User: The target is a bacterial DUF433 domain-containing protein, and the binder is an antibody Fv.

Target sequence: MVQPNLIIRDHEILGGTPVFAGTRVPVQTLFDYLEGGYSLQEFLDDFPTVHRDQAVGVLEQLKQMLLTQPV

Starting Fv: VH: QVQLVQSGAEVKKPGSSVKVSCKASGGSFAGRVLSWVRQAPGQGLEYLGEVIPIIQSTNYNKKFKGRVTITADKSTSTAYMELSSLRSEDTAVYYCARLDNDDGPNVYGEQYWGQGTMVTVSS VL: DVVMTQSPLSLPVTLGQPASISCRSSQSLRLNPDDTELNWFQQRPGQSPRRLIYKVSNRDSGVPDRFSGSGSGTDFTLKISRVEAEDVGVYYCMQDLNFPATFGQGTKLEIK

Backbone model:
Amino acid sequence: MVQPNLIIRDHEILGGTPVFAGTRVPVQTLFDYLEGGYSLQEFLDDFPTVHRDQAVGVLEQLKQMLLTQPV
Amino acid sequence: QVQLVQSGAEVKKPGSSVKVSCKASGGSFAGRVLSWVRQAPGQGLEYLGEVIPIIQSTNYNKKFKGRVTITADKSTSTAYMELSSLRSEDTAVYYCARLDNDDGPNVYGEQYWGQGTMVTVSS
Amino acid sequence: DVVMTQSPLSLPVTLGQPASISCRSSQSLRLNPDDTELNWFQQRPGQSPRRLIYKVSNRDSGVPDRFSGSGSGTDFTLKISRVEAEDVGVYYCMQDLNFPATFGQGTKLEIK
């Protein structure tokens, strides 16, 4: 189940690029930091409009998608 | 404090390229959005594009149809903007800037601008 | 692109008197209920631009309190309560909600 209010796709905000809700920060930027070897804290320091709960929430949704297979 | 120092004025012929440098000193370079803006003589401001140097993420104003390339060299704290296929209407002062917005780490509204680089395109 | 329209484009003002500059955007600049992505810049003669106001009404560090911003949605205003000689220059509104960021045409403020 996707948590509401984590990600917004609005064509009037960065042309519909998925952003953290309430911000102009693309969700892709979090993954670019992590894939580049930078920490979650470094991302949050550089994009202070993104709250830790939002970033962790996106990671938790991804984790749930990967781990919640029918038994 | 952060200072942005740009390369010197350039005179170019139509069809050539120019590469303007922007060196950051006195502060963090890597995690902030660095923007490029230009101003033709007697005209207003026009946004070219931007880079997040730490991850080399770029975004370009499509008005320039791929003629703009923005890069960053973290080891020298220097960003570059290259404009190719120059036309006379590209004559302008080119600024690099660190603009405080939602997407940057400066929550106190700090900003920094380079001194500008005059690029003149004439035959 | 988002079109930003300023009024007036030329603003002669008597020293010590108030000044007001309007800016209108072609779309709402509201990001969320609390934030609207409208900024104001000043460019003094021969200098680089300088941001005065971010998110409609927040003054940047070192900006005198005689500068104030207001507005919502698509209509915004920059006010200078008492114009001083150092305020001569061109003022731009700018949106950065949609890419590319776009500027108004500029308002040239001069002392008459």
């Amino acid at each position: 189940m996707v948590q509401p209010n984590l990600i917004i796709r609005d064509h009037e905000i960065l042309g519909g690029t998925p952003v953290f809700a309430g911000t102009r920060v693309p969700v892709q930027t979090l993954f670019d930091y992590l894939e580049g070897g930078y920490s979650l804290q470094e991302f949050l320091d550089d994009f202070p409009t993104v709250h830790r709960d939002q970033a962790v929430g996106v990671l938790e949704q991804l984790k749930q998608m990967l781990l919640t297979q029918p038994v | 404090q952060v200072q942005l120092v740009q390369s010197g004025a350039e005179v170019k012929k139509p069809g050539s390229s120019v590469k303007v440098s922007c060196k950051a000193s006195g502060g963090s370079f890597a995690g902030r959005v660095l923007s490029w803006v230009r101003q033709a003589p007697g005209q207003g401001l026009e946004y070219l594009g931007e880079v997040i140097p730490i991850i080399q993420s770029t975004n370009y104003n499509k008005k320039f149809k791929g003629r703009v390339t923005i890069t960053a060299d973290k080891s020298t704290s220097t960003a570059y903007m290259e404009l190719s296929s120059l036309r006379s209407e590209d004559t302008a002062v080119y600024y690099c800037a660190r603009l405080d917005n939602d997407d940057g780490p400066n929550v106190y509204g700090e900003q920094y601008w380079g001194q500008g680089t005059m690029v003149t395109v004439s035959s | 692109d988002v079109v930003m329209t300023q009024s007036p484009l030329s603003l002669p003002v008597t020293l010590g008197q108030p000044a007001s500059i309007s800016c209108r955007s072609s779309q709402s600049l509201r990001l969320n209920p609390d934030d609207t992505e409208l900024n104001w810049f000043q460019q003094r003669p021969g200098q680089s631009p300088r941001r005065l106001i971010y998110k409609v009404s927040n003054r940047d560090s070192g900006v005198p309190d005689r500068f104030s911003g207001s507005g919502s949605g698509t209509d915004f205003t920059l006010k200078i309560s008492r114009v001083e000689a150092e305020d001569v220059g061109v003022y731009y509104c700018m949106q950065d909600l949609n890419f590319p960021a776009t500027f108004g045409q500029g308002t040239k403020l001069e002392i008459k």

Where do they meet?

Expert: The site spans target loops around E12 to G15 and G22 to R24, and a mostly helical surface with D32, Y33, Y38, D46 and F47. All structures and binding outcomes here are computed predictions, not assay measurements.

I mark binder residues HC for heavy chain and LC for light chain, numbered sequentially along each. At the start, HC I52, I54 and I55 in CDR-H2 cover the target's aromatic residues. LC L31 and L97 lie against target I13 and R24, while LC E37 and D96 form salt bridges with that arginine.

User: With the start as the running best, what does LC N32S do?

Expert: It is predicted to be harmful. LC N32 in CDR-L1 hydrogen-bonds to the backbone of target G22, and the mutant has no reliable pose. Serine can also donate a hydrogen bond, but may be too short to reach.

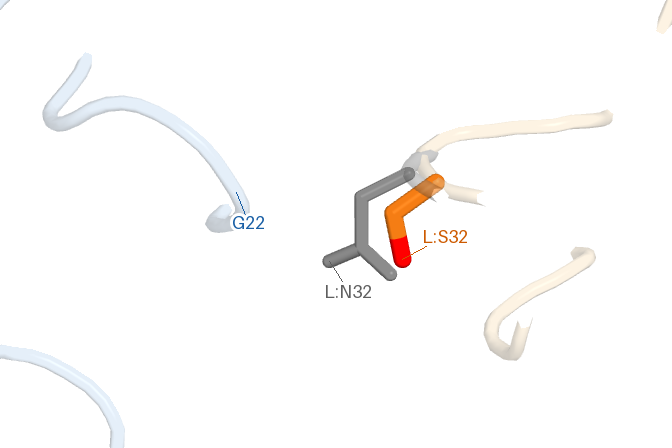
LC N32S, with the old side chain in gray, the new one in orange and target G22 in blue. Each close-up shows one of several predicted models, with close polar atoms joined by dashes; some don't hold up in repeat predictions, and the text doesn't count them.

User: What about HC G104S?

Expert: The replacement is predicted to be harmless, but no improvement, so the running best stands. This CDR-H3 glycine has no consistent target contact, and serine only grazes target P48.

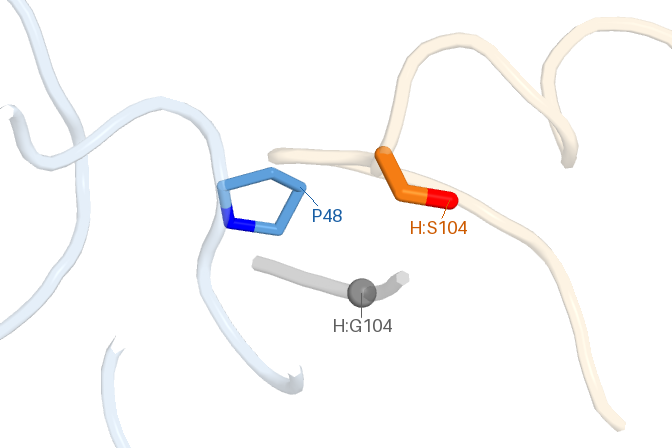
HC G104S near target P48, with the old binder overlaid on the new pose.

User: And LC L31Y?

Expert: This mutant is far less likely to bind, by the model. The CDR-L1 leucine nestles among target I13, G22, T23 and R24. With tyrosine the complex cannot be placed confidently, perhaps because the ring is too bulky for that space.

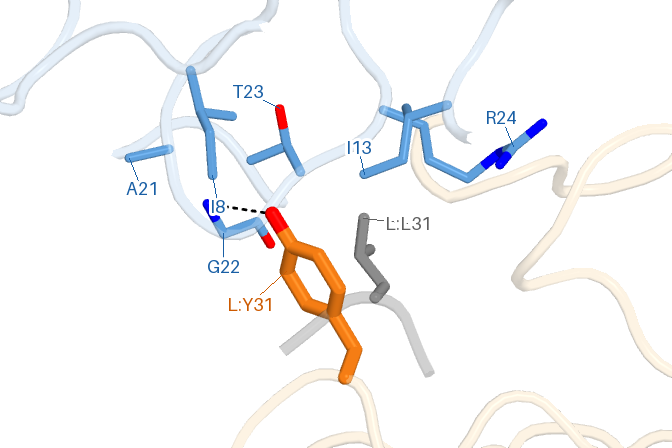
LC L31Y among target I13, G22, T23 and R24.

User: How does LC F99L fare?

Expert: It gives a better predicted binder and becomes the running best. Phenylalanine at this CDR-L3 position only brushes target L14, whereas leucine packs against it. Neighbouring LC N98 also gains a hydrogen bond to the backbone of target H11. The smaller hydrophobic side chain may let the loops settle together.

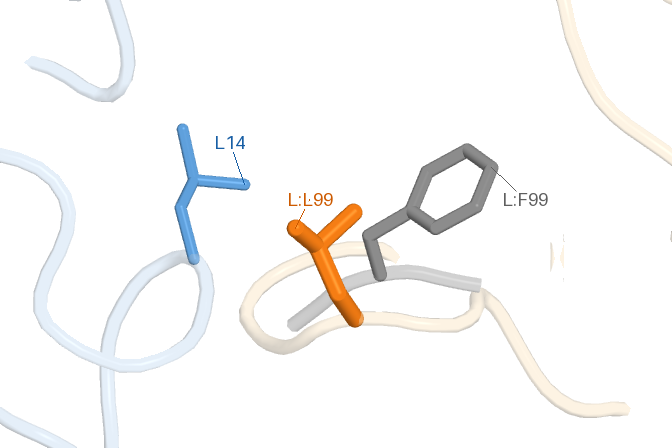
LC F99L beside target L14.

User: What if LC L31S, N32S and D96S come together?

Expert: The combination is predicted to be very harmful. In the running best, LC L31 fills its niche, LC N32 bonds to target G22, and LC D96 pairs with target R24. No dependable pose emerges with the serines, which offer less hydrophobic surface and no charge. LC N32S is already unfavorable alone, but each replacement's share here is unknown.

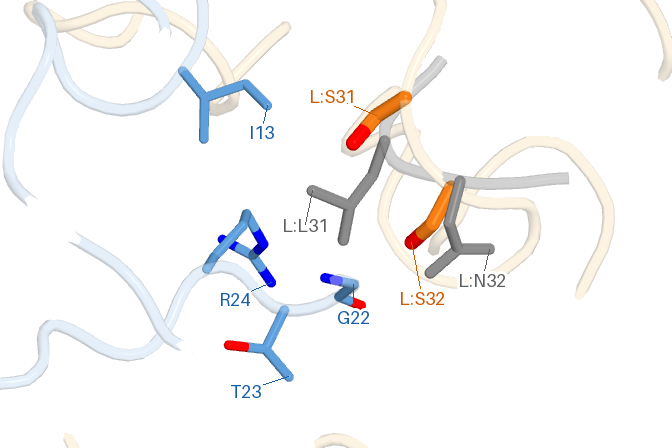
LC L31S and N32S overlaid on the earlier pose, with target I13, G22, T23 and R24.

User: And HC G31Y with LC E37W and N98H?

Expert: That mutant is a much poorer predicted binder, with no trustworthy pose. It gives up the acid that pairs with target R24 and the asparagine that bonds to the backbone of target H11, E12 and G15. It also puts a large ring in CDR-H1, where glycine skims target Y33 and D46. Any of these could be responsible.

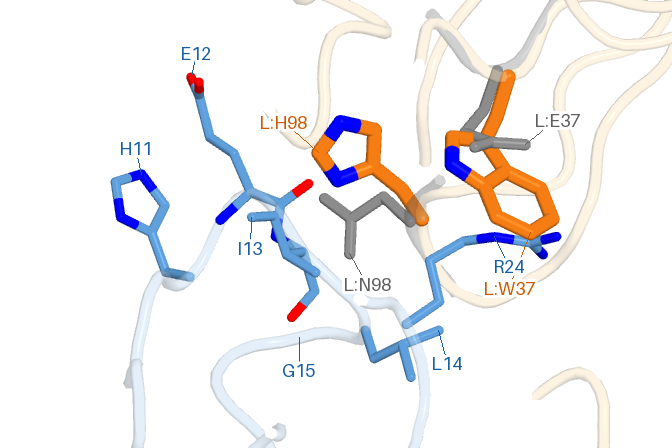
LC N98H and E37W overlaid on the earlier pose, with target H11 through G15 and R24.

User: What does HC S57R do?

Expert: By the model, it is about as likely to bind as the running best, and it is not kept. The CDR-H2 serine hardly reaches target D32. Arginine forms a salt bridge there and hydrogen-bonds to target T29. The added contacts bring no evident benefit, possibly because immobilizing and desolvating a long charged side chain has a cost.

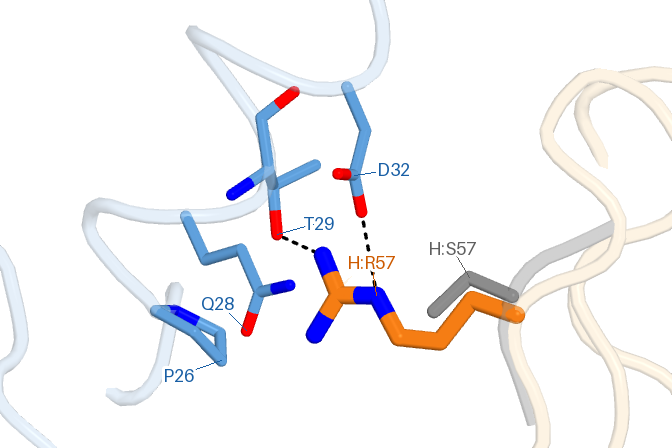
HC S57R with target P26, Q28, T29 and D32.

User: How about arginine nearby, HC I55R?

Expert: Here it is predicted to be very harmful. The isoleucine rests against target D32 and Y33, and the mutant's placement is uncertain. Despite the nearby acid, this spot seems to suit compact hydrophobic packing better than a positive charge.

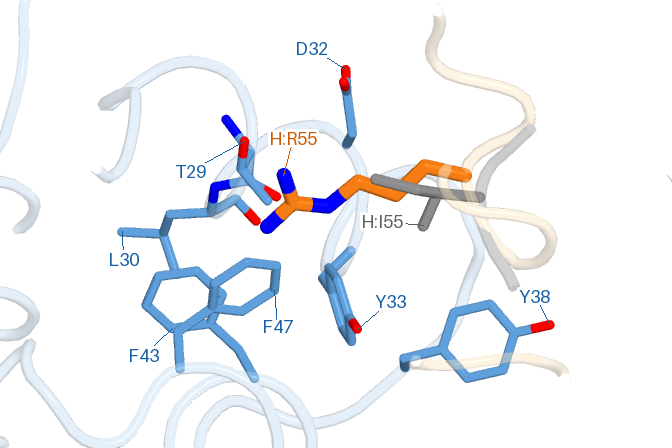
HC I55R overlaid on the earlier pose, near target D32, Y33, Y38 and F47.

User: What happens with HC G31I, Q56N and G104P?

Expert: The mutant is far less likely to bind, by the model. HC I31 packs against target D46 and HC R32 gains a bond to that residue's backbone, while HC positions 56 and 104 still make no steady contact. However, HC I52 leaves target F47, and LC L31 and L97 stop packing against target R24. This suggests a shift across the interface, which cannot be assigned to one replacement.

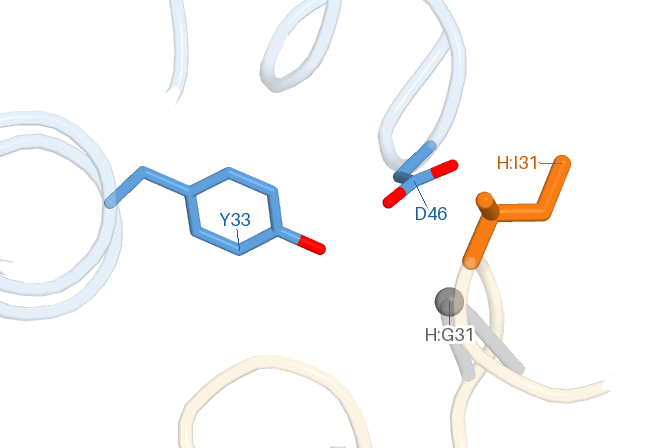
HC G31I beside target Y33 and D46.

User: And HC G31Y and S57R with LC N98K?

Expert: Together they make a much poorer predicted binder, without a reliable pose. Since HC S57R is neutral alone, suspicion falls on crowding by HC Y31 or on losing the LC N98 bonds to the target backbone. This mutant does not separate the two.

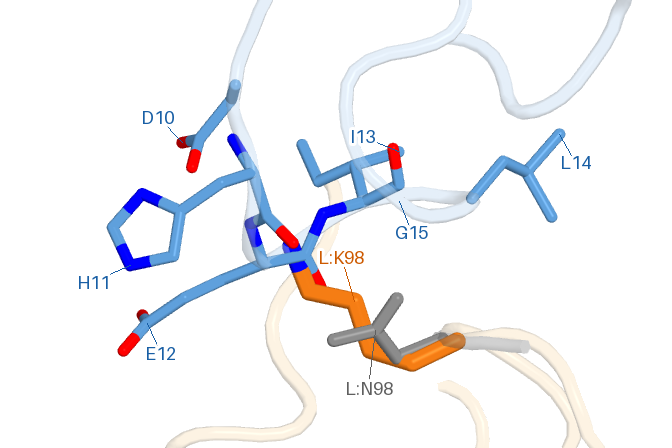
LC N98K overlaid on the earlier pose, with target D10 through G15.

User: What about HC G31N alone?

Expert: It is predicted to be helpful, and this mutant is now the running best. Where glycine makes only glancing contact, asparagine packs against target D46 and hydrogen-bonds to it. A small neutral amide plausibly suits that acid. In CDR-H3, HC D103 gains packing with target R24 and HC P105 with target D46, although HC I52 loses its packing with target F47.

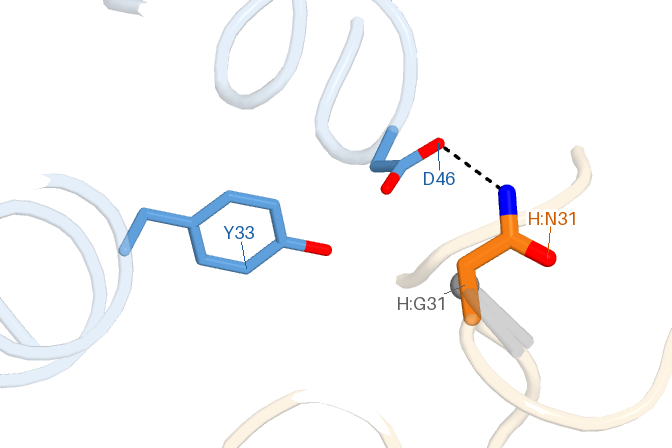
HC G31N beside target Y33 and D46.

User: How do HC I54K and G109A with LC D96E compare?

Expert: This mutant is more likely to bind, by the model, and all three replacements enter the running best. HC K54 keeps the packing against target Y33 and Y38, makes a backbone hydrogen bond with Y38, and adds a salt bridge to target D46. Lysine's hydrocarbon stem and charged tip seem suited to aromatics beside an acid.

HC position 109 stays off the target. LC E96 retains the backbone hydrogen bond with target R24 but trades the salt bridge for packing. HC I52 and I55 regain target F47 and Y38 respectively, while HC D103 loses its hold on target R24 and its bond to target T49. No single replacement can take the credit.

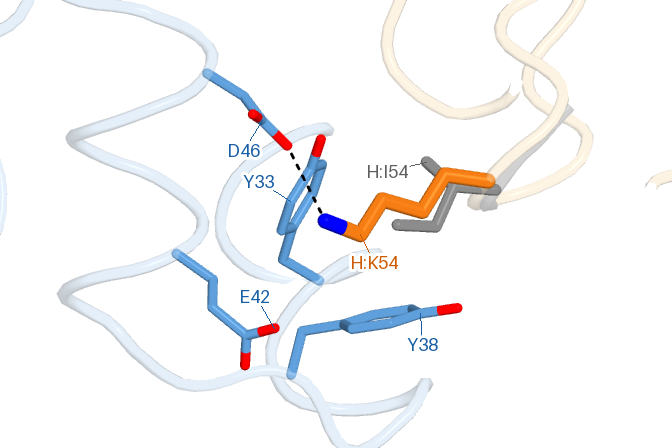
HC I54K with target Y33, Y38, E42 and D46.

User: What of HC N31D and V107E with LC L99Y?

Expert: The result is a poorer predicted binder. HC D31 puts a negative charge beside target D46 in place of a hydrogen bond, and HC P105 loses its packing there. HC E107 lacks valine's faint contact with target P48, while LC Y99 still lies against target L14. Charge repulsion is a plausible cause, though it is not isolated.

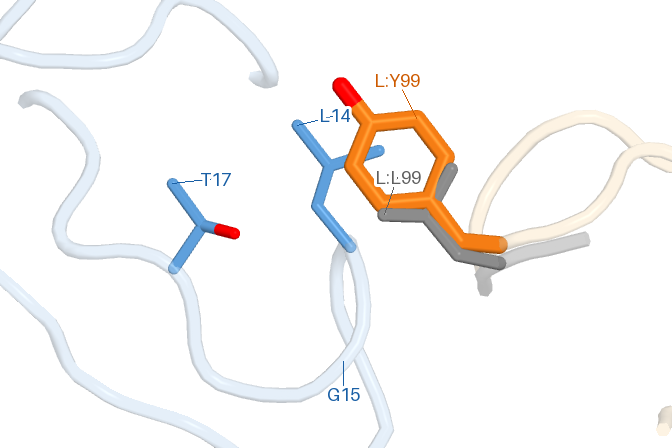
LC L99Y near target L14, G15 and T17.

User: And LC L31F?

Expert: It is predicted to be very harmful. Phenylalanine touches the same target residues as leucine, but LC N32 loses its bond to target G22, LC L97 its packing with target R24, and HC I52 its packing with target F47. Taken with the tyrosine result, this suggests that a ring fits here only by disturbing the surrounding interface.

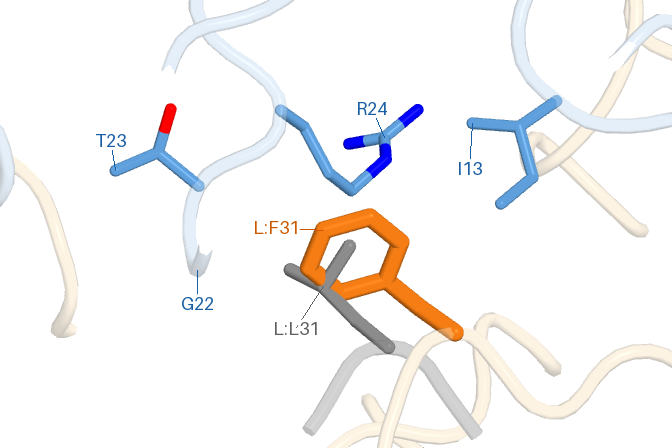
LC L31F among target I13, G22, T23 and R24.

User: What do HC K54V and S57G with LC L97V do?

Expert: They leave the Fv far less likely to bind, by the model, and no convincing pose forms. HC V54 cannot make lysine's salt bridge, and HC G57 may loosen CDR-H2. LC V97 may fall short of target I13 and R24, which leucine reaches. Their separate effects are unresolved.

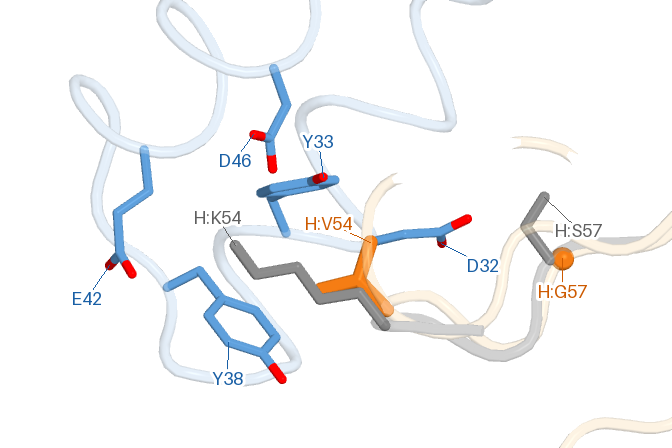
HC K54V and S57G overlaid on the earlier pose, with target D32, Y33, Y38 and D46.

User: How does LC E37L come out?

Expert: It is predicted to be harmless, and the running best stays unchanged. Leucine keeps the packing against target R24 without the salt bridge, and LC L97 also slips off that arginine. The charge at LC position 37 therefore appears dispensable in this background.

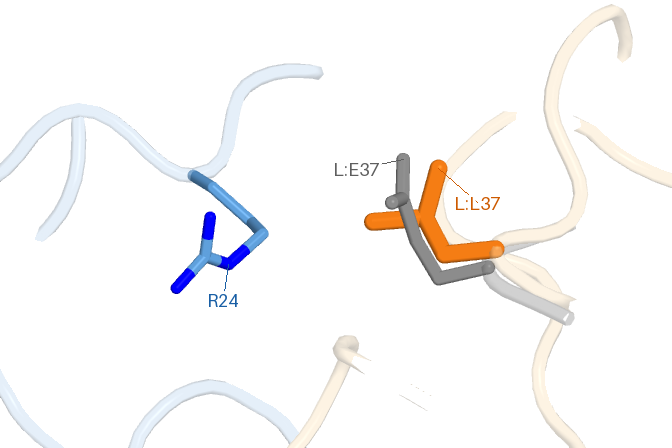
LC E37L beside target R24.

User: And HC P105V?

Expert: This mutant is a poorer predicted binder. Proline sits against target D46, whereas valine makes no lasting target contact. Proline's restricted backbone may also help hold CDR-H3 in a suitable shape.

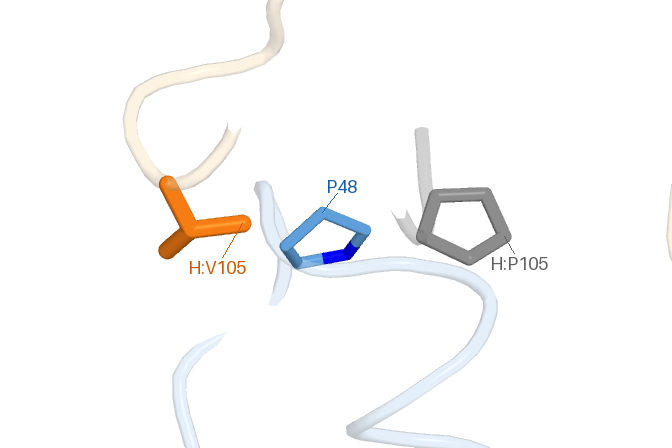
HC P105V near target P48, with the old binder overlaid on the new pose.

User: Which design ranks highest overall?

Expert: The one carrying HC G31N, I54K and G109A with LC D96E and F99L. It is a far better predicted binder than the start, and its interface is modelled with confidence.

Its sequence: VH: QVQLVQSGAEVKKPGSSVKVSCKASGGSFANRVLSWVRQAPGQGLEYLGEVIPKIQSTNYNKKFKGRVTITADKSTSTAYMELSSLRSEDTAVYYCARLDNDDGPNVYAEQYWGQGTMVTVSS VL: DVVMTQSPLSLPVTLGQPASISCRSSQSLRLNPDDTELNWFQQRPGQSPRRLIYKVSNRDSGVPDRFSGSGSGTDFTLKISRVEAEDVGVYYCMQELNLPATFGQGTKLEIK

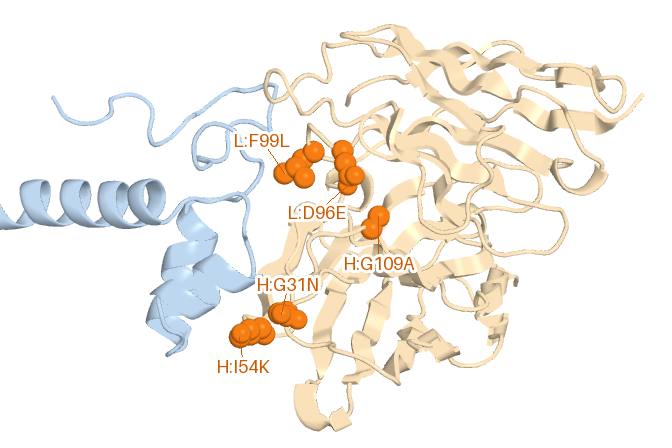
The final complex, with the target in pale blue, the binder in pale orange and side chains that differ from the start as orange spheres.

User: So what does this target want from a binder?

Expert: Along the target's loops, the predictions favor leucines at LC 31, 97 and 99, against target I13, L14 and R24, and asparagines at LC 32 and 98 to bond with the target backbone. The evidence for LC 97 and 98 comes only from combined replacements. Beside target R24, packing may matter more than charge pairing: LC 37 accepts leucine, and LC E96 sits there without a salt bridge.

On the helical side, they favor isoleucine at HC 55 against target Y33 and Y38. Around target D46, they favor a neutral hydrogen-bond donor at HC 31, proline at HC 105 and, with less direct support, lysine at HC 54.

They disfavor aromatic rings at LC 31, serine at LC 32, arginine at HC 55, valine at HC 105 and probably an acid facing target D46. Extra contacts, like those of arginine at HC 57, do not necessarily improve predicted binding.